# Reading a nanobody interface with an HPt domain-containing protein

The target is an HPt domain-containing protein from Myxococcia.

Target sequence: MSLDMAKYRSIFLEEATDHLGEISRALFELEKEMANAEAIDTLFRMAHSIKSMAASLGYDAVADLSHRMEDRMEGIRAGGRVRSQDELALLFRALEALEAMVEAVSNEEDPTPADEALLALLGKETAEAAPSETLSDGSVPDAESQPGPSVPIQPDRVGGEPKKVRR

Starting nanobody, numbered sequentially along its chain: EVQLVESGGGVVQPGRSLRLSCAASGFTISDYYMHWVRQAPGKGLEWIGNIFYRGRTNYNPSLKSLVTISRDDSTNTLYLQMNSLRAEDTAIYYCARSEIPFSKFDYWGKGTLVTVSS

Structure prediction before any mutation:
Amino acid sequence: MSLDMAKYRSIFLEEATDHLGEISRALFELEKEMANAEAIDTLFRMAHSIKSMAASLGYDAVADLSHRMEDRMEGIRAGGRVRSQDELALLFRALEALEAMVEAVSNEEDPTPADEALLALLGKETAEAAPSETLSDGSVPDAESQPGPSVPIQPDRVGGEPKKVRR
Amino acid sequence: EVQLVESGGGVVQPGRSLRLSCAASGFTISDYYMHWVRQAPGKGLEWIGNIFYRGRTNYNPSLKSLVTISRDDSTNTLYLQMNSLRAEDTAIYYCARSEIPFSKFDYWGKGTLVTVSS
């Protein structure tokens, strides 16, 4: 039994819209307090979730931008704060681009890939403000911990499958 | 060690309600999509719905008016409330975990049997 692809797109749109709202709220909290740990964690979680959903459905533009946001957020999380107003503005710009992409999906259109300059700025240190401690390089992609094997696993036995932890 | 253990199944009369529980250990339940899935005799798996961060829920549209998914973060327990049960709701009910809302279930419980019978 295969799942309805229209159902998946609808679930993606509802969840992505919710996650974009969470990102927006977290960014406004960071405007007030750049070291707000809860807001930083929310941004990271939401970007990761959008990336994973988009990758599963083949929305590459969304997945790519979300991945670069996730990379940027990893550096922010390691340092415990957003490092400048320019970095915060960059995150707002990424949010706006993600919102446009999700709207394109809702109109059954292919999202336009993000501007290359935006992707480059998200993925590495900005040219105008590298601190002496450089880099939050995503050369080790955080585990998109693709949890387990791929497509929906269907236990068709009485009694569950053995659980396996893979870390 | 990640574990999911369902309970609350049994024999129940048509028209009644039943609440199932899924006790989770080895992880924080609110960090993942937590799902209920059922399998009726001789049929495939049917997704019921899920719950995620801050209590956001998604439901199978054909079941939405009949079920409610909730959780208690302080006891790390997922719940399924089912109302107006009919014989067609007879199934093994599983809880499952995933990182995305619609696939890639990495851990499953053993299931709890619900039999709706007069």

All structures and outcomes here are computed rather than measured, with effects on binding inferred from models of the complex.

## CDR3 and CDR1

What happens with F102L, in the binder's CDR3, where phenylalanine rests against the target's Y8, I11, M53 and L57? Predicted affinity decreases, so the starting design remains the parent, the one on which the next replacement is made. The variant cannot be placed reliably on the target. Leucine is also hydrophobic, which suggests that this patch needs the breadth of an aromatic ring.

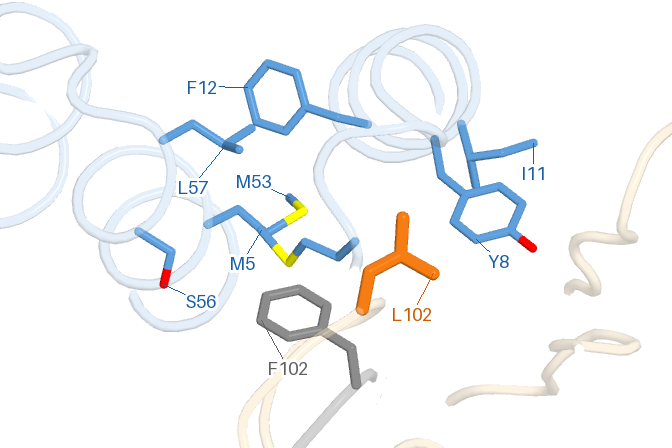
F102L is shown with the old side chain in gray, the new one in orange, and target residues including Y8, I11, M53 and L57 in blue. Dashes in these pictures mark polar contacts in a single prediction; the text goes by what most predictions agree on, which may be fewer bonds.

How does Y33R fare in CDR1, where the tyrosine lies against the target's E15 and hydrogen-bonds to both E15 and H19? It underperforms in silico and is set aside. No dependable binding arrangement emerges. Arginine could in principle pair with glutamate, but it probably cannot reproduce the fit of a rigid ring tipped with a hydroxyl.

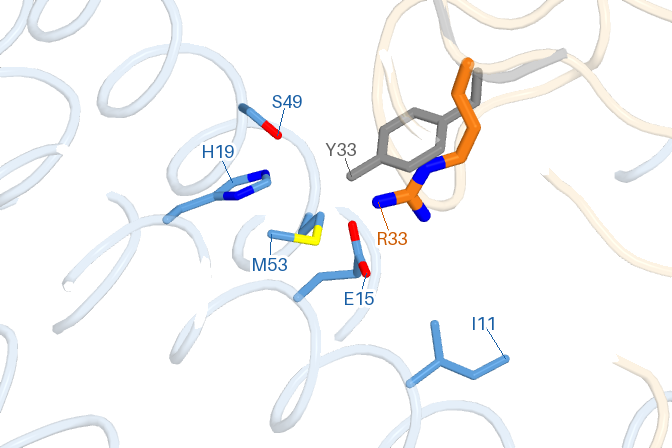
Y33R is laid onto the parent's pose, near target residues including E15 and H19.

What about S103P, at a CDR3 serine with no consistent target contact? This replacement is expected to help, and the design becomes the parent. The binder shifts, its new proline meets the target's Y8, and its F102 reaches the target's F12. Proline restricts the backbone, so it may steady the loop while adding nonpolar surface.

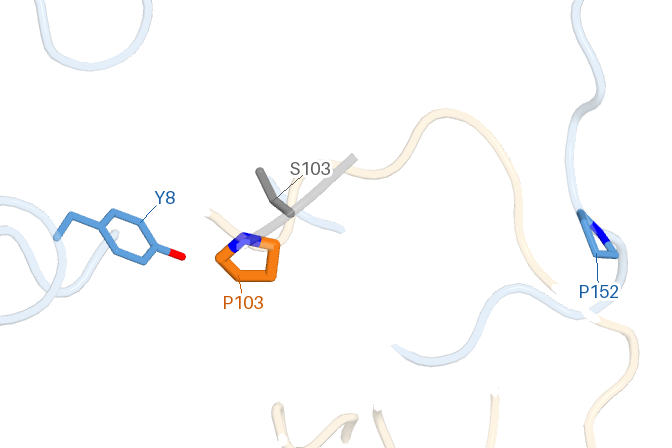
S103P appears with the target's Y8 and P152.

What does Y33E do, putting an acid in place of the tyrosine that bonds to the target's E15 and H19? Predicted affinity decreases sharply, and the parent stays. The modelled placement is uncertain, but a likely explanation is that glutamate both gives up the ring and repels the target's E15.

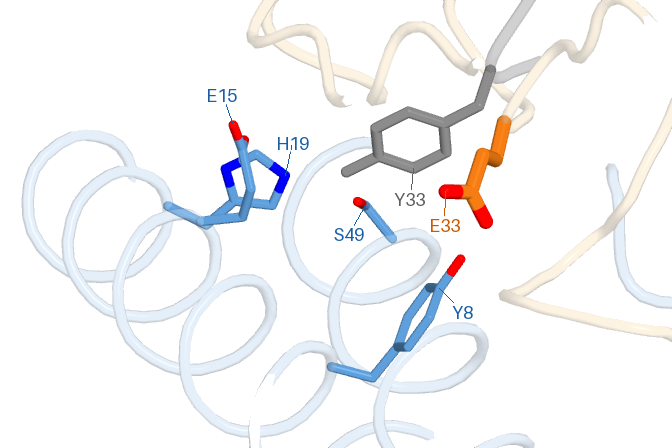
Y33E is drawn with the target's Y8, E15, H19 and S49.

## Around the target's E15

In CDR2, the binder's R56 lies along the target's E15 and D18, forms salt bridges with both, and hydrogen-bonds to the backbone of E14. What follows from R56Y? The design falls far behind the parent in silico, with no trustworthy placement on the target. Tyrosine cannot form salt bridges, which probably matters on such an acidic stretch of helix.

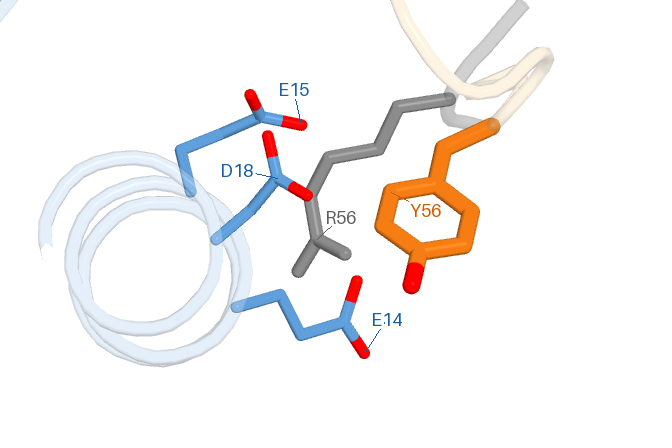
R56Y is shown beside the target's E14, E15 and D18.

How does CDR3 respond to P101W, where proline nestles against the target's I11, E15 and M53? The replacement is expected to hurt badly and is dropped. The prediction settles on no clear arrangement. Tryptophan may be too bulky here, and losing proline may also loosen the loop.

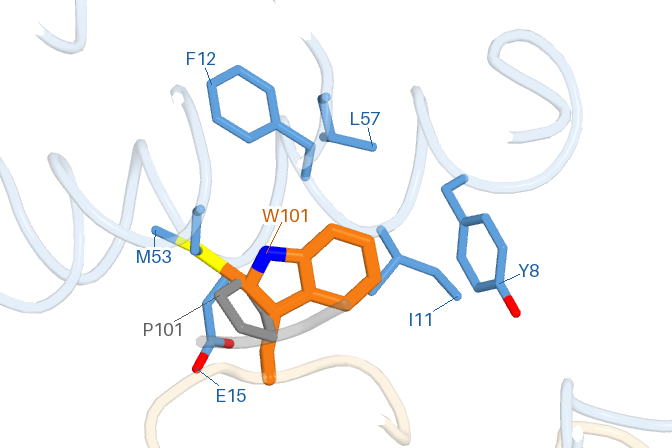
P101W appears among target residues including I11, E15 and M53.

And R56H, at the arginine that pairs with the target's E15 and D18? Predicted affinity decreases, so arginine stays. In a shifted pose, histidine hydrogen-bonds to E15 and touches D18, but the salt bridges are gone. Histidine is shorter and mostly neutral, so both replacements at this position point to a need for charge and reach.

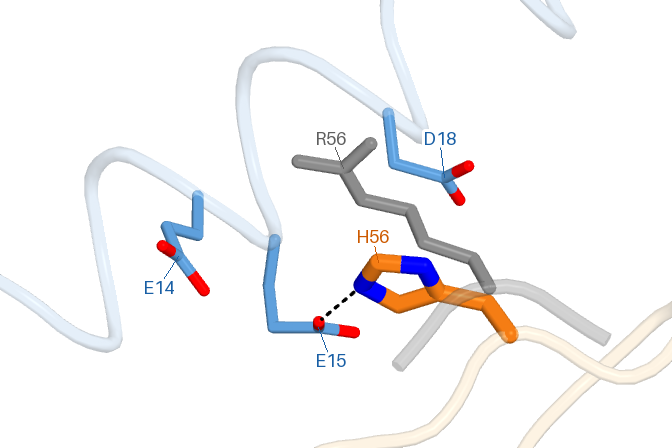
R56H is drawn with the target's E14, E15 and D18.

## Along CDR3

The binder's F102 now touches the target's Y8, I11, F12, M53, S56 and L57. What comes of adding a hydroxyl with F102Y? The design outperforms the parent in silico and takes its place. As the pose adjusts, tyrosine contacts the target's L3, Y8, I11, M53 and L57 and hydrogen-bonds to the M53 backbone, while the binder's Y53 settles against the target's T42. The gain plausibly comes from keeping the ring and adding a polar anchor.

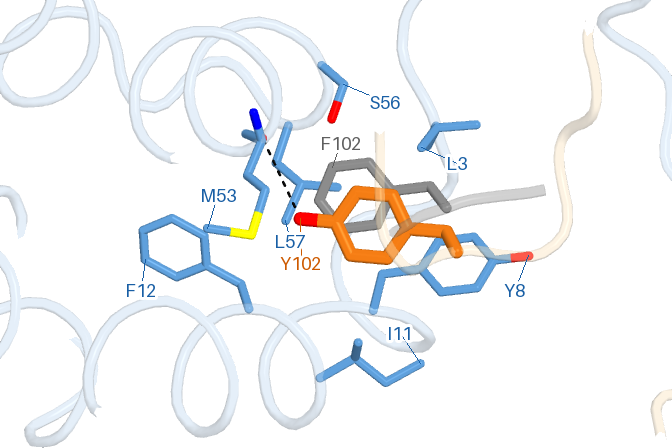
F102Y is shown with target residues including L3, Y8, I11, M53 and L57.

With that tyrosine in place, what if P103S restores serine where proline touches the target's Y8? The reversal is expected to hurt, and proline is kept. Serine only grazes the target's I153. The repositioned binder also brings its W47 and F105 against I153, and its Y102 bonds to the target's S56. These additions apparently do not make up for proline's rigidity or its contact with Y8.

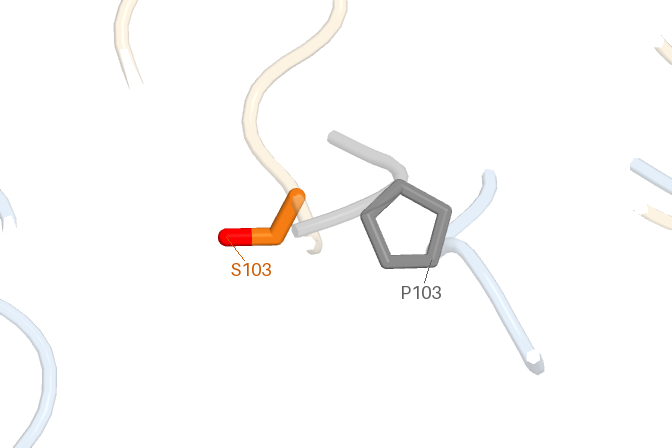
P103S is shown with the parent laid onto the new pose and no target residue close enough to draw.

What is the effect of K104S, at a lysine that only brushes the target's M1, P155, D156 and R157? Predicted affinity is about the same, and the parent is retained. The pose moves, and serine finds no lasting partner. The lysine's glancing contacts seem to contribute little.

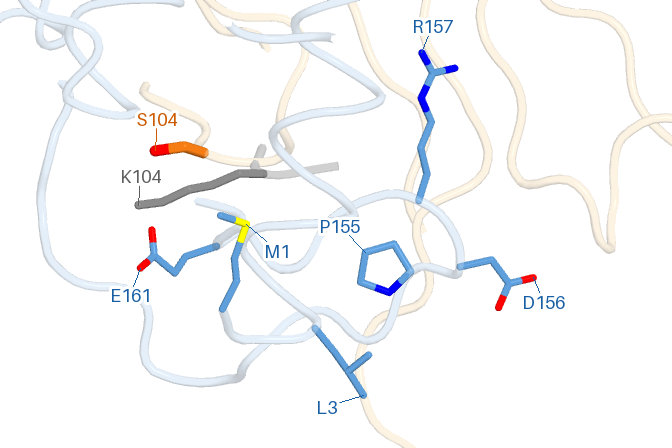
K104S appears with target residues including M1, P155, D156 and R157.

How about D106G, which removes a side chain lying against the target's V158? The design roughly ties with the parent in silico and is not carried forward. In an altered pose, glycine skims the target's P152 and I153, and the binder's E99 rests against the target's H48. Either the aspartate matters little or the new contacts offset its loss.

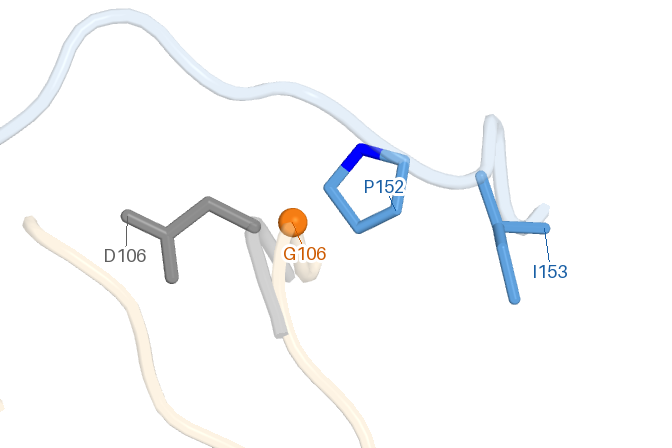
D106G is shown near the target's P152 and I153, with the parent laid onto the new pose.

## CDR2 and CDR3 against the target's helices

The binder's R54, in CDR2, forms a salt bridge with the target's E38 and a hydrogen bond to T42, but sits near the target's similarly charged R25. Where does R54Y lead? Predicted affinity decreases steeply, and the parent stands. Tyrosine bonds to the target's D18 and touches E22 and M46. Meanwhile the shifted binder's F52 loses the target's M46, and its Y53 loses T42. Arginine's salt bridge probably helps align the whole loop, outweighing any repulsion.

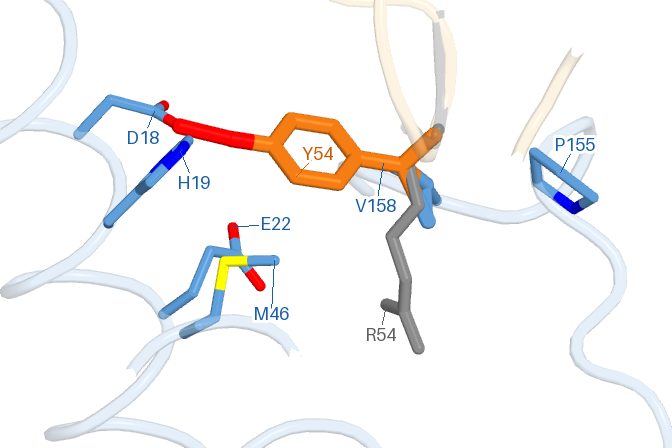
R54Y is shown with the parent laid onto the new pose, near target residues including D18, E22 and M46.

What happens with I100T, at a CDR3 isoleucine that leans on the target's S52 and M53? Predicted affinity increases, making this design the parent. Threonine touches the same residues, while the pose shifts and the binder's Y102 gains contact with the target's S56. A smaller, more polar side chain may suit this serine-lined surface, though the contacts alone do not settle the reason.

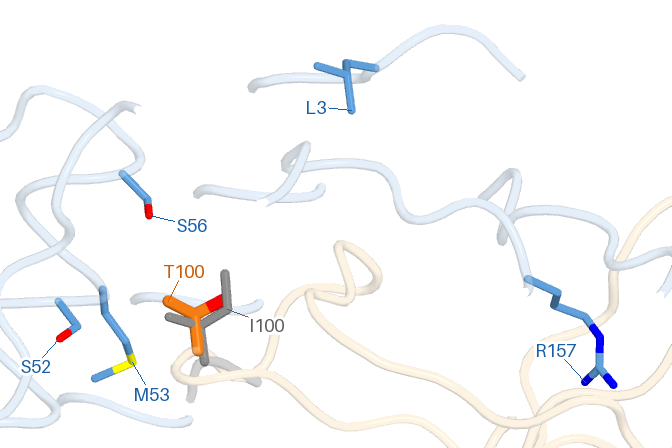
I100T is drawn with target residues including S52, M53 and S56.

In CDR2, the binder's Y53 hydrogen-bonds to the target's D41 and T42 and lies across T42, R45 and M46. How does Y53T compare? It underperforms by a wide margin in silico and is not kept. Its position on the target is unresolved. Threonine retains a hydroxyl but is probably too short to reach those partners or cover the same surface.

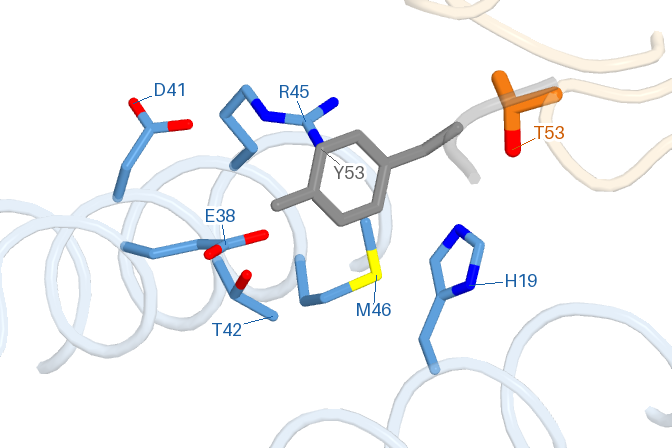
Y53T appears with target residues including D41, T42, R45 and M46.

What does the neighbouring replacement F52L do, where the ring sits against the target's H19, M46 and S49? It is expected to hurt greatly, so phenylalanine stays. Leucine instead meets the target's I11 and E15. The binder's Y53 leaves the target's T42 and R45 and touches H19, and its R54 gains a salt bridge with the target's D18. This rearrangement suggests that the ring helps seat CDR2.

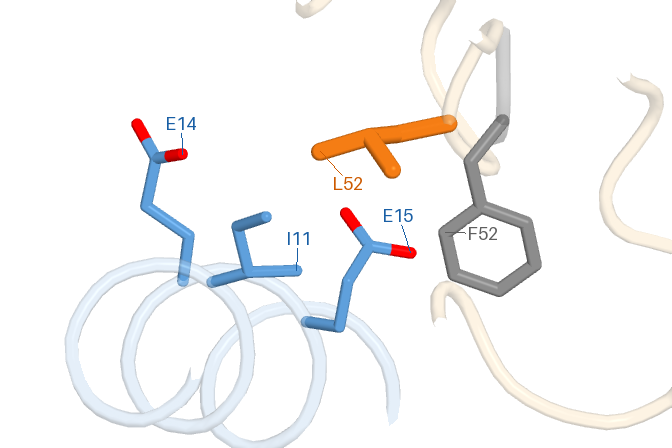
F52L is shown near the target's I11, E14 and E15, with the parent laid onto the new pose.

## The whole interface

The best design of the series carries I100T, F102Y and S103P. It far outperforms the starting nanobody in silico, and its interface is predicted with confidence.

Its sequence: EVQLVESGGGVVQPGRSLRLSCAASGFTISDYYMHWVRQAPGKGLEWIGNIFYRGRTNYNPSLKSLVTISRDDSTNTLYLQMNSLRAEDTAIYYCARSETPYPKFDYWGKGTLVTVSS

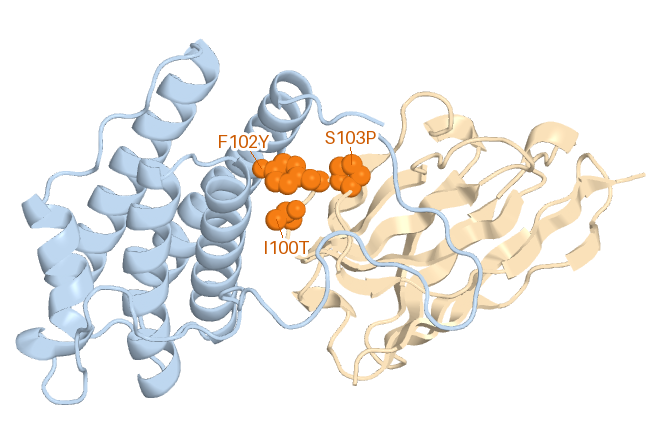
The whole final complex is shown with the target in pale blue, the binder in pale orange, and the side chains from I100T, F102Y and S103P as orange spheres.

On the largely hydrophobic patch formed by the target's Y8, I11, F12, M53 and L57, the predictions favor an aromatic ring at binder position 102, preferably a tyrosine that can bond to the target's backbone. They also favor prolines on either side of it, and threonine over isoleucine at 100. Binder positions 104 and 106 tolerate the replacements tried.

Facing the target's acidic E15, D18, E22 and E38, the models prefer arginines at binder positions 54 and 56. The binder's Y33, F52 and Y53 supply rings that cover the helices, and the tyrosines add hydrogen bonds. The predictions argue against trading those arginines for neutral rings, putting either charge at binder position 33, placing a bulky residue at 101, or shrinking the aromatic side chains at 52, 53 and 102.